The target is a DUF4242 domain-containing protein, shown here with what may be just one of its domains: MARFLIERHIPGIEKMGPAELKAVARKSNNVLAELGSTIRWEHSFILNGKTFCVYEAPDEELIREHARLSGFPCNSILPVAGLLDPSMGE

The starting nanobody, numbered straight along the chain like the target, is: EVQLVESGGGTVQPGGSLRLSCEVSGTTVDDNNLGWDRQAPGKQRELVATIYIFGVILYADSVKGRFAISRDKDKNTVYLEMNNLKPEDTAVYYCDVWRLNPGGILERLSWGQGTQVTVSS

Predicted structure:
């Protein structure tokens, strides 16, 4: 099980309100349920015309399969080597 | 090979209505993301409405509640119903079609020549 950062270029994503985002999330959740318990969506950051999504999965291929079934772009998939936060400097 | 032909533009008074049509050939409306953009003189092209293949419809804030995008599988056509038109809606309207390619990237297949909408008193 590894963590991945996924870049998705989705024109207009930053203009979506709560109802549209709910529909996007439901689409993602339905596909996750179809794929099983080995892939997990943690959260996503919405930027101008793109998202960066954080997923846990056994490999990159399952992330591409989720994207294909959802109809979401998958512009890059970057494995996360670790996390660094301010508490580590205390 | 993918071709888009817009029609239905014209001149209308403020408060009026128009329906734009976009006939698609070379692909199907069901297999693609579909959209309408517009460009007013001296301004940048802006998104008006999009049907995403993942099932979400998005409208620009300036047209929300007044415009409705739809598609007709049998006629392979995309529509934009425009109601309560305002002078600021004056622009050339373009239909576009986007596909998710095998590499997982959204790319525009084609866009049309545009249809003029003019809202004036």
């Amino acid at each position: 099980m590894a963590r991945f950062l996924i870049e998705r270029h989705i024109p207009g994503i930053e203009k979506m309100g709560p109802a549209e985002l709910k529909a996007v999330a439901r689409k993602s959740n339905n596909v996750l349920a179809e794929l099983g318990s080995t892939i997990r969506w943690e959260h996503s950051f919405i930027l101008n015309g793109k998202t960066f999504c954080v997923y846990e999965a056994p490999d990159e291929e399952l992330i591409r399969e989720h994207a294909r079934l959802s109809g979401f772009p998958c512009n890059s998939i970057l494995p996360v080597a670790g996390l660094l936060d301010p508490s580590m400097g205390e | 090979e993918v071709q888009l032909v817009e029609s239905g533009g014209g001149t209308v008074q403020p408060g009026g209505s128009l329906r734009l049509s976009c006939e698609v050939s070379g692909t199907t409306v069901d297999d693609n993301n579909l959209g309408w953009d517009r460009q007013a003189p001296g301004k940048q092209r802006e998104l008006v409405a999009t049907i995403y293949i993942f099932g979400v419809i998005l409208y620009a804030d300036s047209v929300k509640g007044r415009f409705a995008i739809s598609r007709d599988k049998d006629k392979n056509t995309v529509y934009l119903e425009m109601n309560n038109l305002k002078p600021e809606d004056t622009a050339v309207y373009y239909c576009d079609v986007w596909r998710l390619n095998p590499g997982g990237i959204l790319e525009r297949l084609s866009w049309g020549q545009g249809t003029q909408v003019t809202v004036s008193s």

All structures and effects on binding here are a computer model's best guesses, not measurements.

What happens when the nanobody receives p.Leu58Phe and p.Gly104Arg? Predicted affinity decreases sharply. In the parent sequence, Leu58 in the CDR2 loop rests against target Gly12, Lys15 and Met16, while Gly104 in CDR3 forms a backbone-to-backbone hydrogen bond with target Cys74. Both replacements add bulk, but the mutant has no reliable placement on the target, so neither can be singled out.

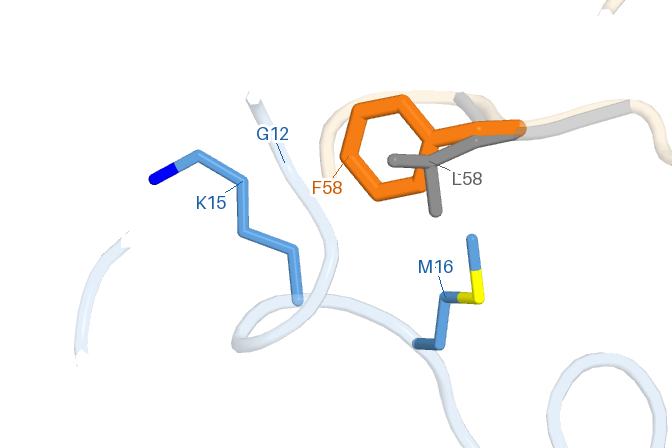
The p.Leu58Phe change overlaid on the parent pose near target Gly12, Lys15 and Met16, with the old side chain gray, the new one orange and target residues blue. Throughout, dashed lines are the polar contacts of just the one model drawn; some don't hold up in repeat predictions, and the text doesn't count them.

How do p.Leu58Ile and p.Gly104Phe fare? This mutant ranks far lower, and its binding mode is uncertain. Isoleucine is as greasy as leucine but branches closer to the backbone, which may spoil the fit against target Met16. The new ring at 104 could also be responsible.

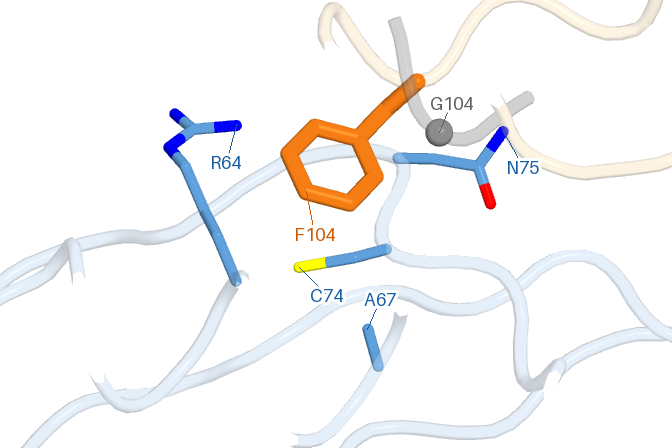
The p.Gly104Phe change beside target Arg64, Ala67, Cys74 and Asn75.

And p.Leu58Gln with p.Gly104Phe? The pair is expected to reduce affinity greatly, again leaving no dependable pose. Glutamine puts a polar amide where leucine covers target Met16, plausibly a poor trade. Because Phe104 is also present, the cause stays open.

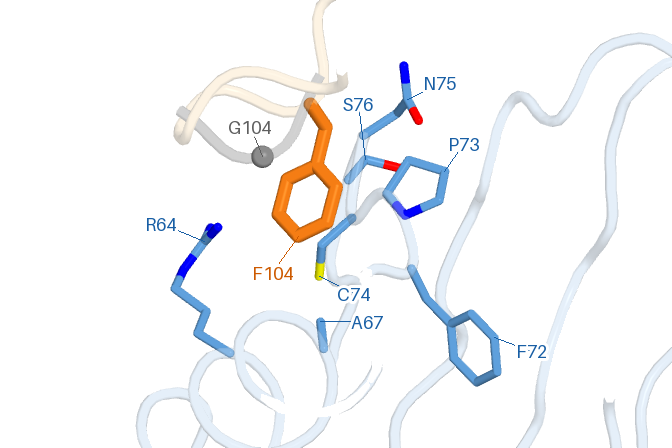
The p.Gly104Phe change overlaid on the parent pose, near target Arg64, Ala67 and Cys74.

What do p.Tyr52Val and p.Phe54Tyr do in CDR2? Predicted affinity falls steeply. The parent's Tyr52 lies against target Ile10 and Met16 and hydrogen-bonds to the backbone of Pro11, a bond valine's side chain cannot make. Phe54 meets target Met16, Val24 and Phe72, an oily patch that may not welcome a hydroxyl. With no credible complex, both explanations are inferences.

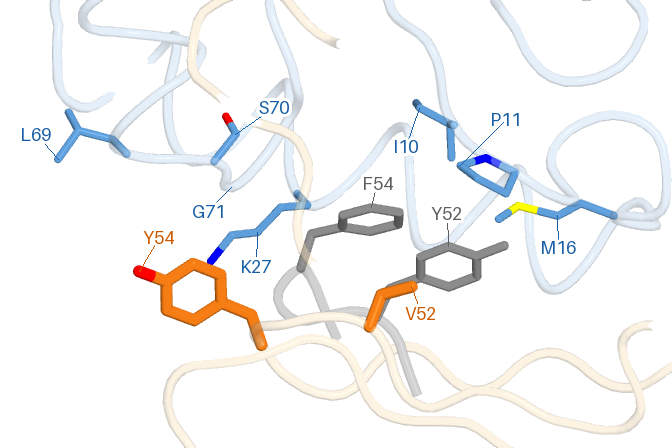
The p.Tyr52Val and p.Phe54Tyr changes overlaid on the parent pose, near target Ile10, Pro11 and Met16.

Where does p.Leu58Ile with p.Gly104Ala land? It ranks well below the parent sequence and cannot be placed with confidence. Alanine adds only a methyl group and can in principle keep the backbone bond to target Cys74, so some suspicion falls on the altered branching at 58.

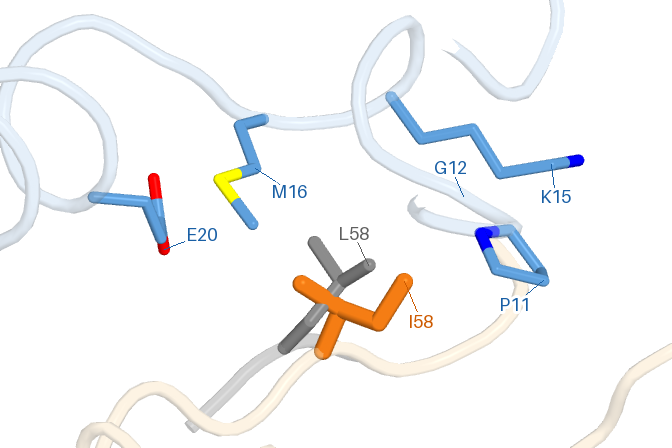
The p.Leu58Ile change beside target Gly12, Lys15 and Met16.

What about p.Phe54Asn and p.Gly104Ile? A large decrease in affinity is predicted, with no settled pose. Small, polar asparagine is an unlikely substitute for a ring among target Met16, Val24 and Phe72, and isoleucine may constrain the CDR3 backbone near target Cys74.

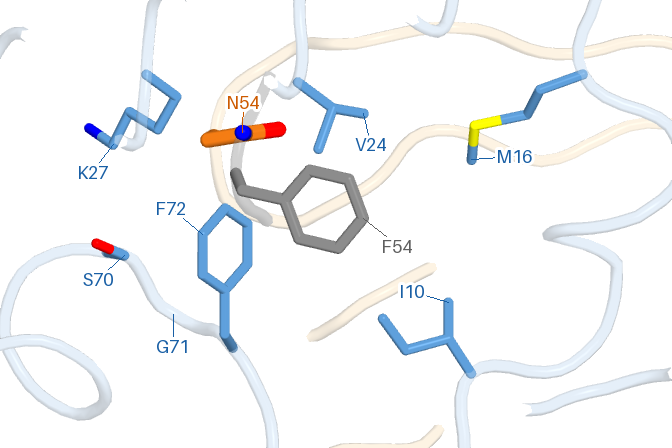
The p.Phe54Asn change overlaid on the parent pose, near target Met16, Val24 and Phe72.

How does the target respond to p.Phe54Leu and p.Leu100Phe? The mutant ranks much lower. In the parent sequence, Leu100 in CDR3 sits against the target loop of Gly71, Phe72 and Pro73, so both changed residues touch Phe72. Each position stays hydrophobic, yet the pose becomes unreliable, which suggests that shape matters here as well as greasiness.

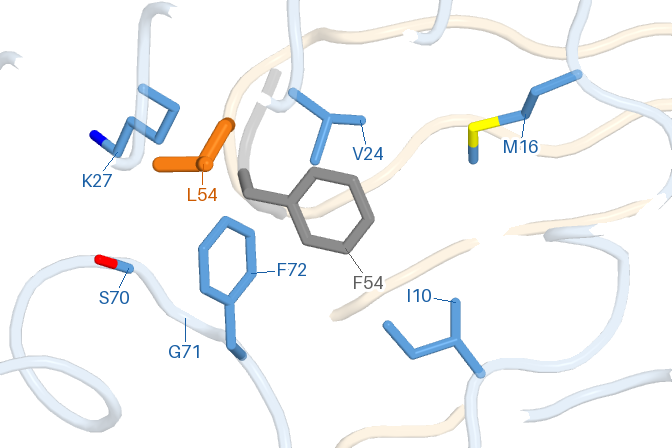
The p.Phe54Leu change overlaid on the parent pose, near target Met16, Val24 and Phe72.

What comes of p.Trp98Glu and p.Gly104Phe in CDR3? Predicted affinity increases. Phe104 keeps the backbone bond to target Cys74 and adds packing against that residue and against Arg64, Ala67 and Arg68 on a target helix. Arginine's long stem and flat tip make a reasonable surface for a ring. Glu98 only grazes target Pro11, which Trp98 had covered, while the nanobody's Ile53 now reaches target Gly71 and its Phe54 reaches target Ile10.

The new packing at 104 is the likelier source of the gain, though it is not tested alone. It also points to position 58 as the trouble in the earlier Phe104 mutants. The parent sequence now carries Glu98 and Phe104.

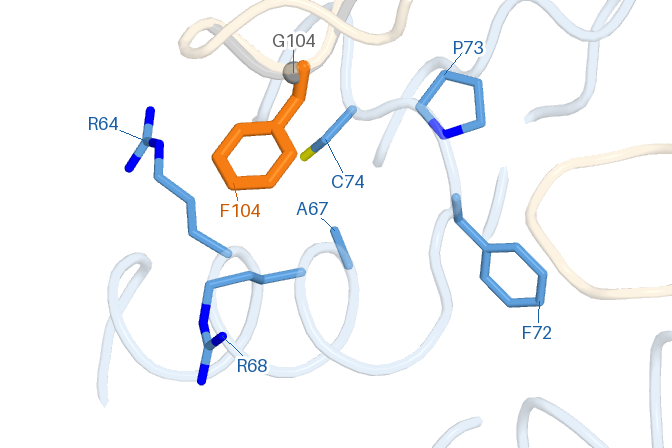
The p.Gly104Phe change among target Arg64, Ala67, Arg68 and Cys74.

What follows from p.Tyr52Leu and p.Leu100Ile? They are expected to reduce affinity substantially, and no trustworthy pose emerges. Leucine at 52 lacks the hydroxyl that could bond to the backbone of target Pro11, and isoleucine at 100 presents a different shape to target Phe72 and Pro73.

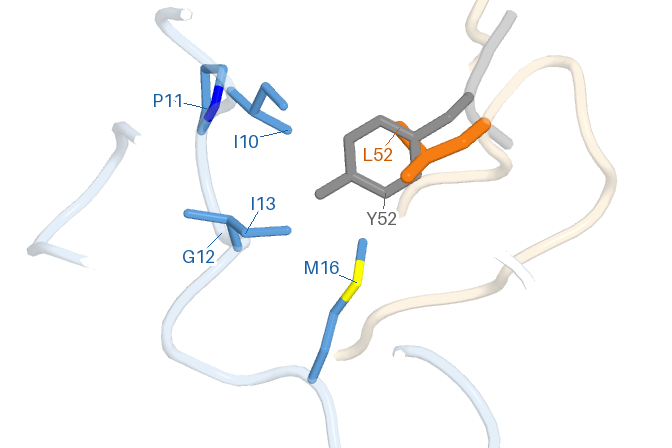
The p.Tyr52Leu change beside target Ile10, Pro11 and Met16.

How does a mutant with p.Tyr52Met and p.Phe54Ile compare? It ranks far lower, with its position on the target unresolved. Two aromatic rings that share target Ile10 and Met16 are removed together. The aliphatic replacements may fill that space poorly, and methionine cannot stand in for tyrosine's hydroxyl.

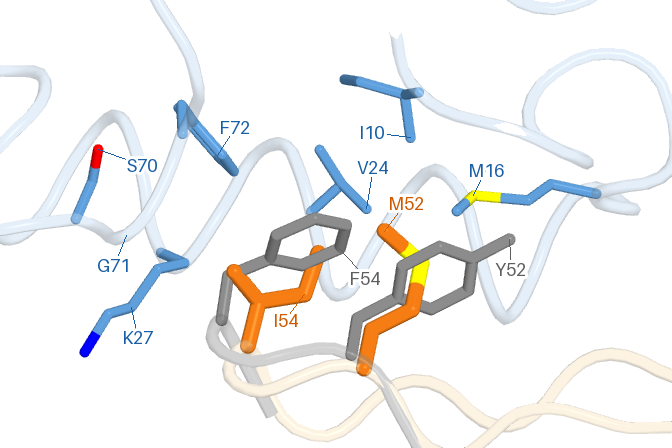
The p.Tyr52Met and p.Phe54Ile changes near target Ile10, Met16, Val24 and Phe72.

What is the effect of p.Tyr52Thr and p.Leu100Arg? Predicted affinity drops heavily, and the complex is ill defined. Threonine has a hydroxyl but is probably too short to reach the backbone of target Pro11. Arginine, meanwhile, brings a charge to the nonpolar surface of target Phe72 and Pro73.

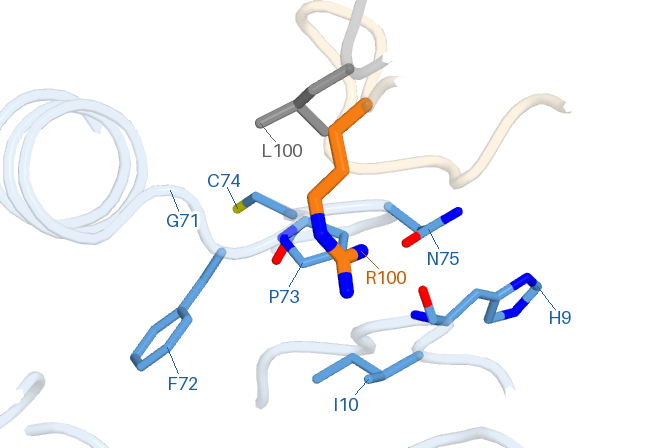
The p.Leu100Arg change overlaid on the parent pose, near target Gly71, Phe72 and Pro73.

And if p.Tyr52Met is paired with p.Phe54His? The mutant again ranks far below the parent sequence, without a convincing pose. Histidine retains a ring at 54, but a smaller and more polar one for the patch around target Val24 and Phe72. Losing Tyr52 could also account for the result.

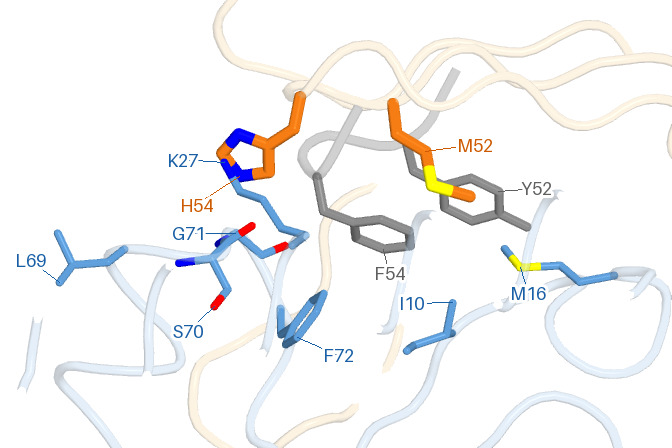
The p.Tyr52Met and p.Phe54His changes overlaid on the parent pose, near target Ile10, Met16 and Phe72.

What do p.Phe54Trp and p.Leu58Phe bring? Predicted affinity decreases markedly, and this time there is a pose to read. Trp54 keeps target Val24 and Phe72 and picks up Lys27, but leaves Ile10 and Met16. Phe58 holds target Gly12 and Lys15 but also loses Met16. Elsewhere, the nanobody's Ile53 parts from target Gly71, its Val56 parts from target Val24, and its Lys64 loses a salt bridge to target Glu20. The larger rings seem to unseat CDR2.

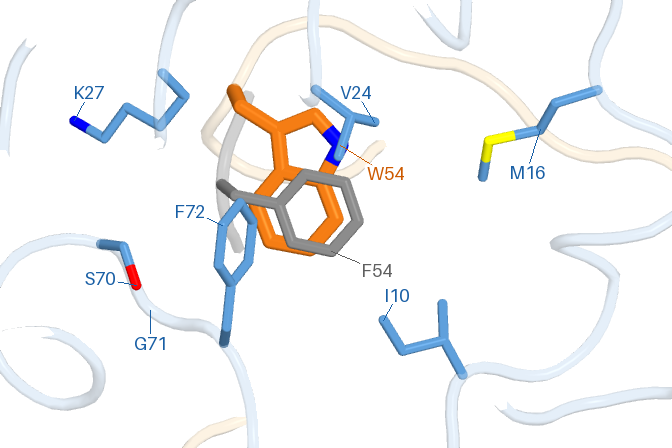
The p.Phe54Trp change among target Ile10, Met16, Val24, Lys27 and Phe72.

How do p.Ile53Ser and p.Val56Ser turn out? This mutant ranks much lower and has no clear binding mode. In the parent sequence, Ile53 touches target Gly71, and Val56 nestles against target Met16 and the helical residues Glu20, Ala23 and Val24. Serine offers little nonpolar surface, which probably costs more at the more enclosed position 56.

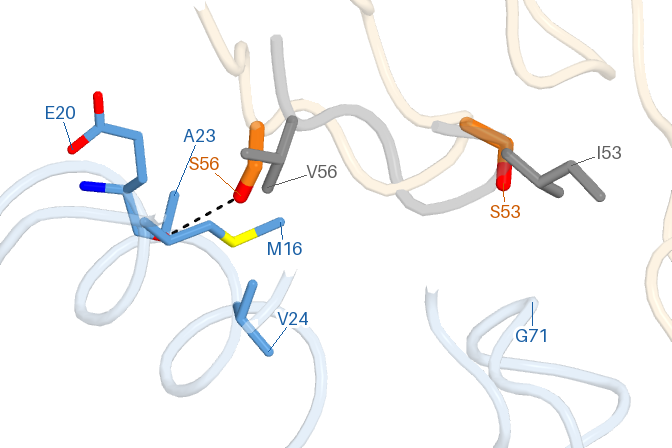
The p.Ile53Ser and p.Val56Ser changes near target Met16, Glu20, Ala23, Val24 and Gly71.

What happens with p.Phe54Ile and p.Phe104Asn? A large loss of affinity is predicted. Ile54 touches target Val24, Lys27 and Phe72 but gives up Ile10 and Met16. Asn104 stays against target Cys74 and keeps the backbone bond, yet no longer touches Arg64, Ala67 or Arg68. The nanobody's Val56 also loses target Val24, and its Lys64 loses the salt bridge to target Glu20. Evidently the backbone bond can survive in a much lower-ranked design.

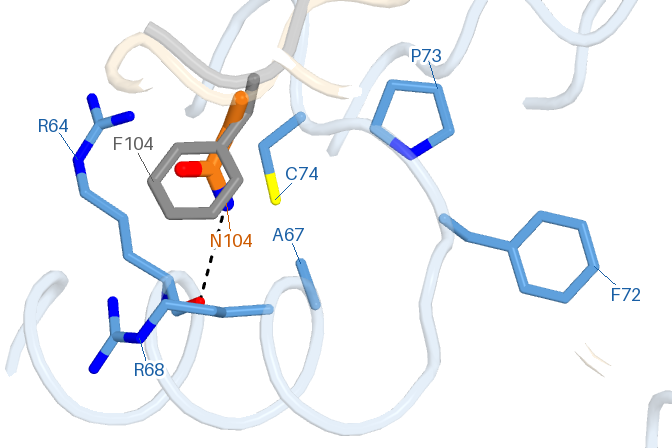
The p.Phe104Asn change beside target Arg64, Ala67, Arg68 and Cys74.

Where do p.Asn33Thr and p.Ile53Asn leave the design? They are expected to enhance affinity. Asn53 hydrogen-bonds to the backbone of target Gly71, where isoleucine only packed. Glycine leaves its backbone accessible, which suits a small amide partner. Position 33 in CDR1 makes no lasting target contact before or after, so any contribution is presumably indirect. The nanobody's Phe54 loses target Met16 and Val24, so contacts explain the gain only in part. Thr33 and Asn53 both join the parent sequence.

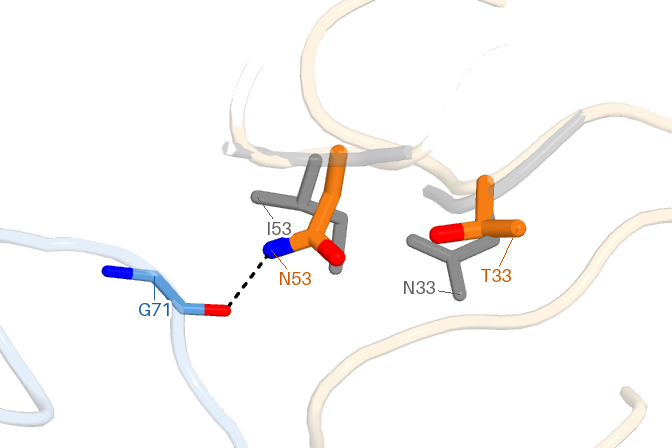
The p.Asn33Thr and p.Ile53Asn changes, with target Gly71.

What results from p.Phe54Arg and p.Phe104Leu? The mutant ranks far lower, and its pose is unreliable. Phe54 in the current parent sequence lies against target Gly71 and Phe72, and arginine puts a charge into that largely nonpolar spot. Leucine at 104 stays hydrophobic, chemically the milder change.

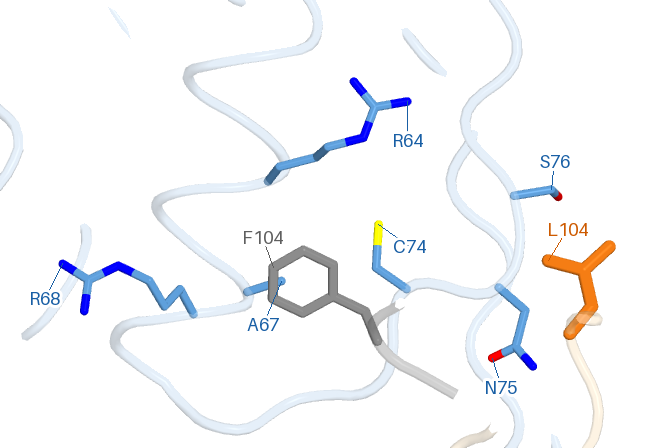
The p.Phe104Leu change overlaid on the parent pose, near target Arg64, Ala67, Arg68 and Cys74.

And p.Glu98Trp with p.Phe104Leu? Predicted affinity increases. The restored Trp98 lies against target Pro11, which glutamate hardly reached, and aromatic rings generally pair well with proline. Leu104 gives up target Ala67 but retains Arg64, Arg68 and Cys74, backbone bond included. The nanobody's Phe54 also regains target Met16. The credit cannot be divided, but Leu104 is acceptable here, which implicates Arg54 in the previous mutant. Both changes are kept.

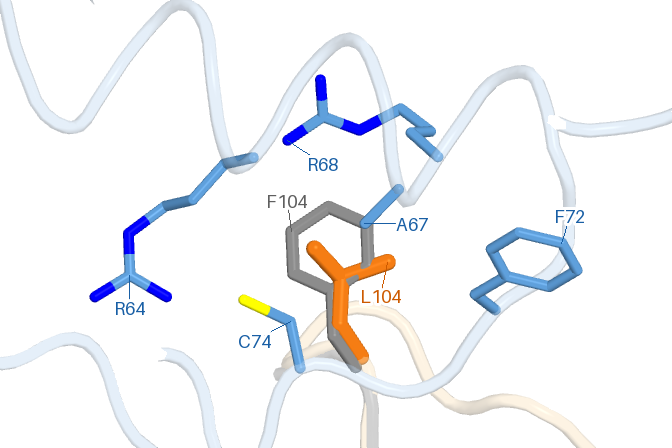
The p.Phe104Leu change among target Arg64, Ala67, Arg68 and Cys74.

This mutant is the best design overall. It ranks far above the start, has a confidently predicted interface, and differs by p.Asn33Thr, p.Ile53Asn and p.Gly104Leu: EVQLVESGGGTVQPGGSLRLSCEVSGTTVDDNTLGWDRQAPGKQRELVATIYNFGVILYADSVKGRFAISRDKDKNTVYLEMNNLKPEDTAVYYCDVWRLNPGLILERLSWGQGTQVTVSS

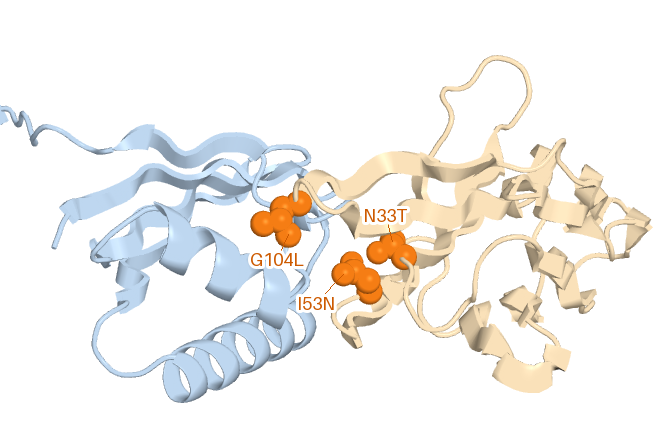
The final complex, with the target pale blue, the nanobody pale orange and the side chains that differ from the start as orange spheres.

For this target, the predictions favor a closely fitted, mostly hydrophobic CDR2 around target Met16. Tyr52 supplies a ring and a hydrogen bond to the backbone of target Pro11, Phe54 covers target Val24 and Phe72, Val56 fits against the helix bearing target Ala23, and Leu58 lies over target Gly12 and Lys15. At position 53, the favored residue is an asparagine that bonds to the backbone of target Gly71.

In CDR3, they favor Trp98 on target Pro11, although glutamate is tolerated, and leucines at 100 and 106 against target Pro73. Position 104 does best with a sizeable hydrophobic side chain, leucine or phenylalanine, that reaches target Arg64 and Arg68 while its backbone bonds to target Cys74.

The predictions disfavor replacing the nanobody's Tyr52, Phe54, Val56, Leu58 or Leu100. Every mutant that does so ranks far lower, even when the replacement is chemically similar. Changes always come in pairs, however, so the case is strongest for the repeatedly varied positions 52, 54 and 58, and weakest for 56.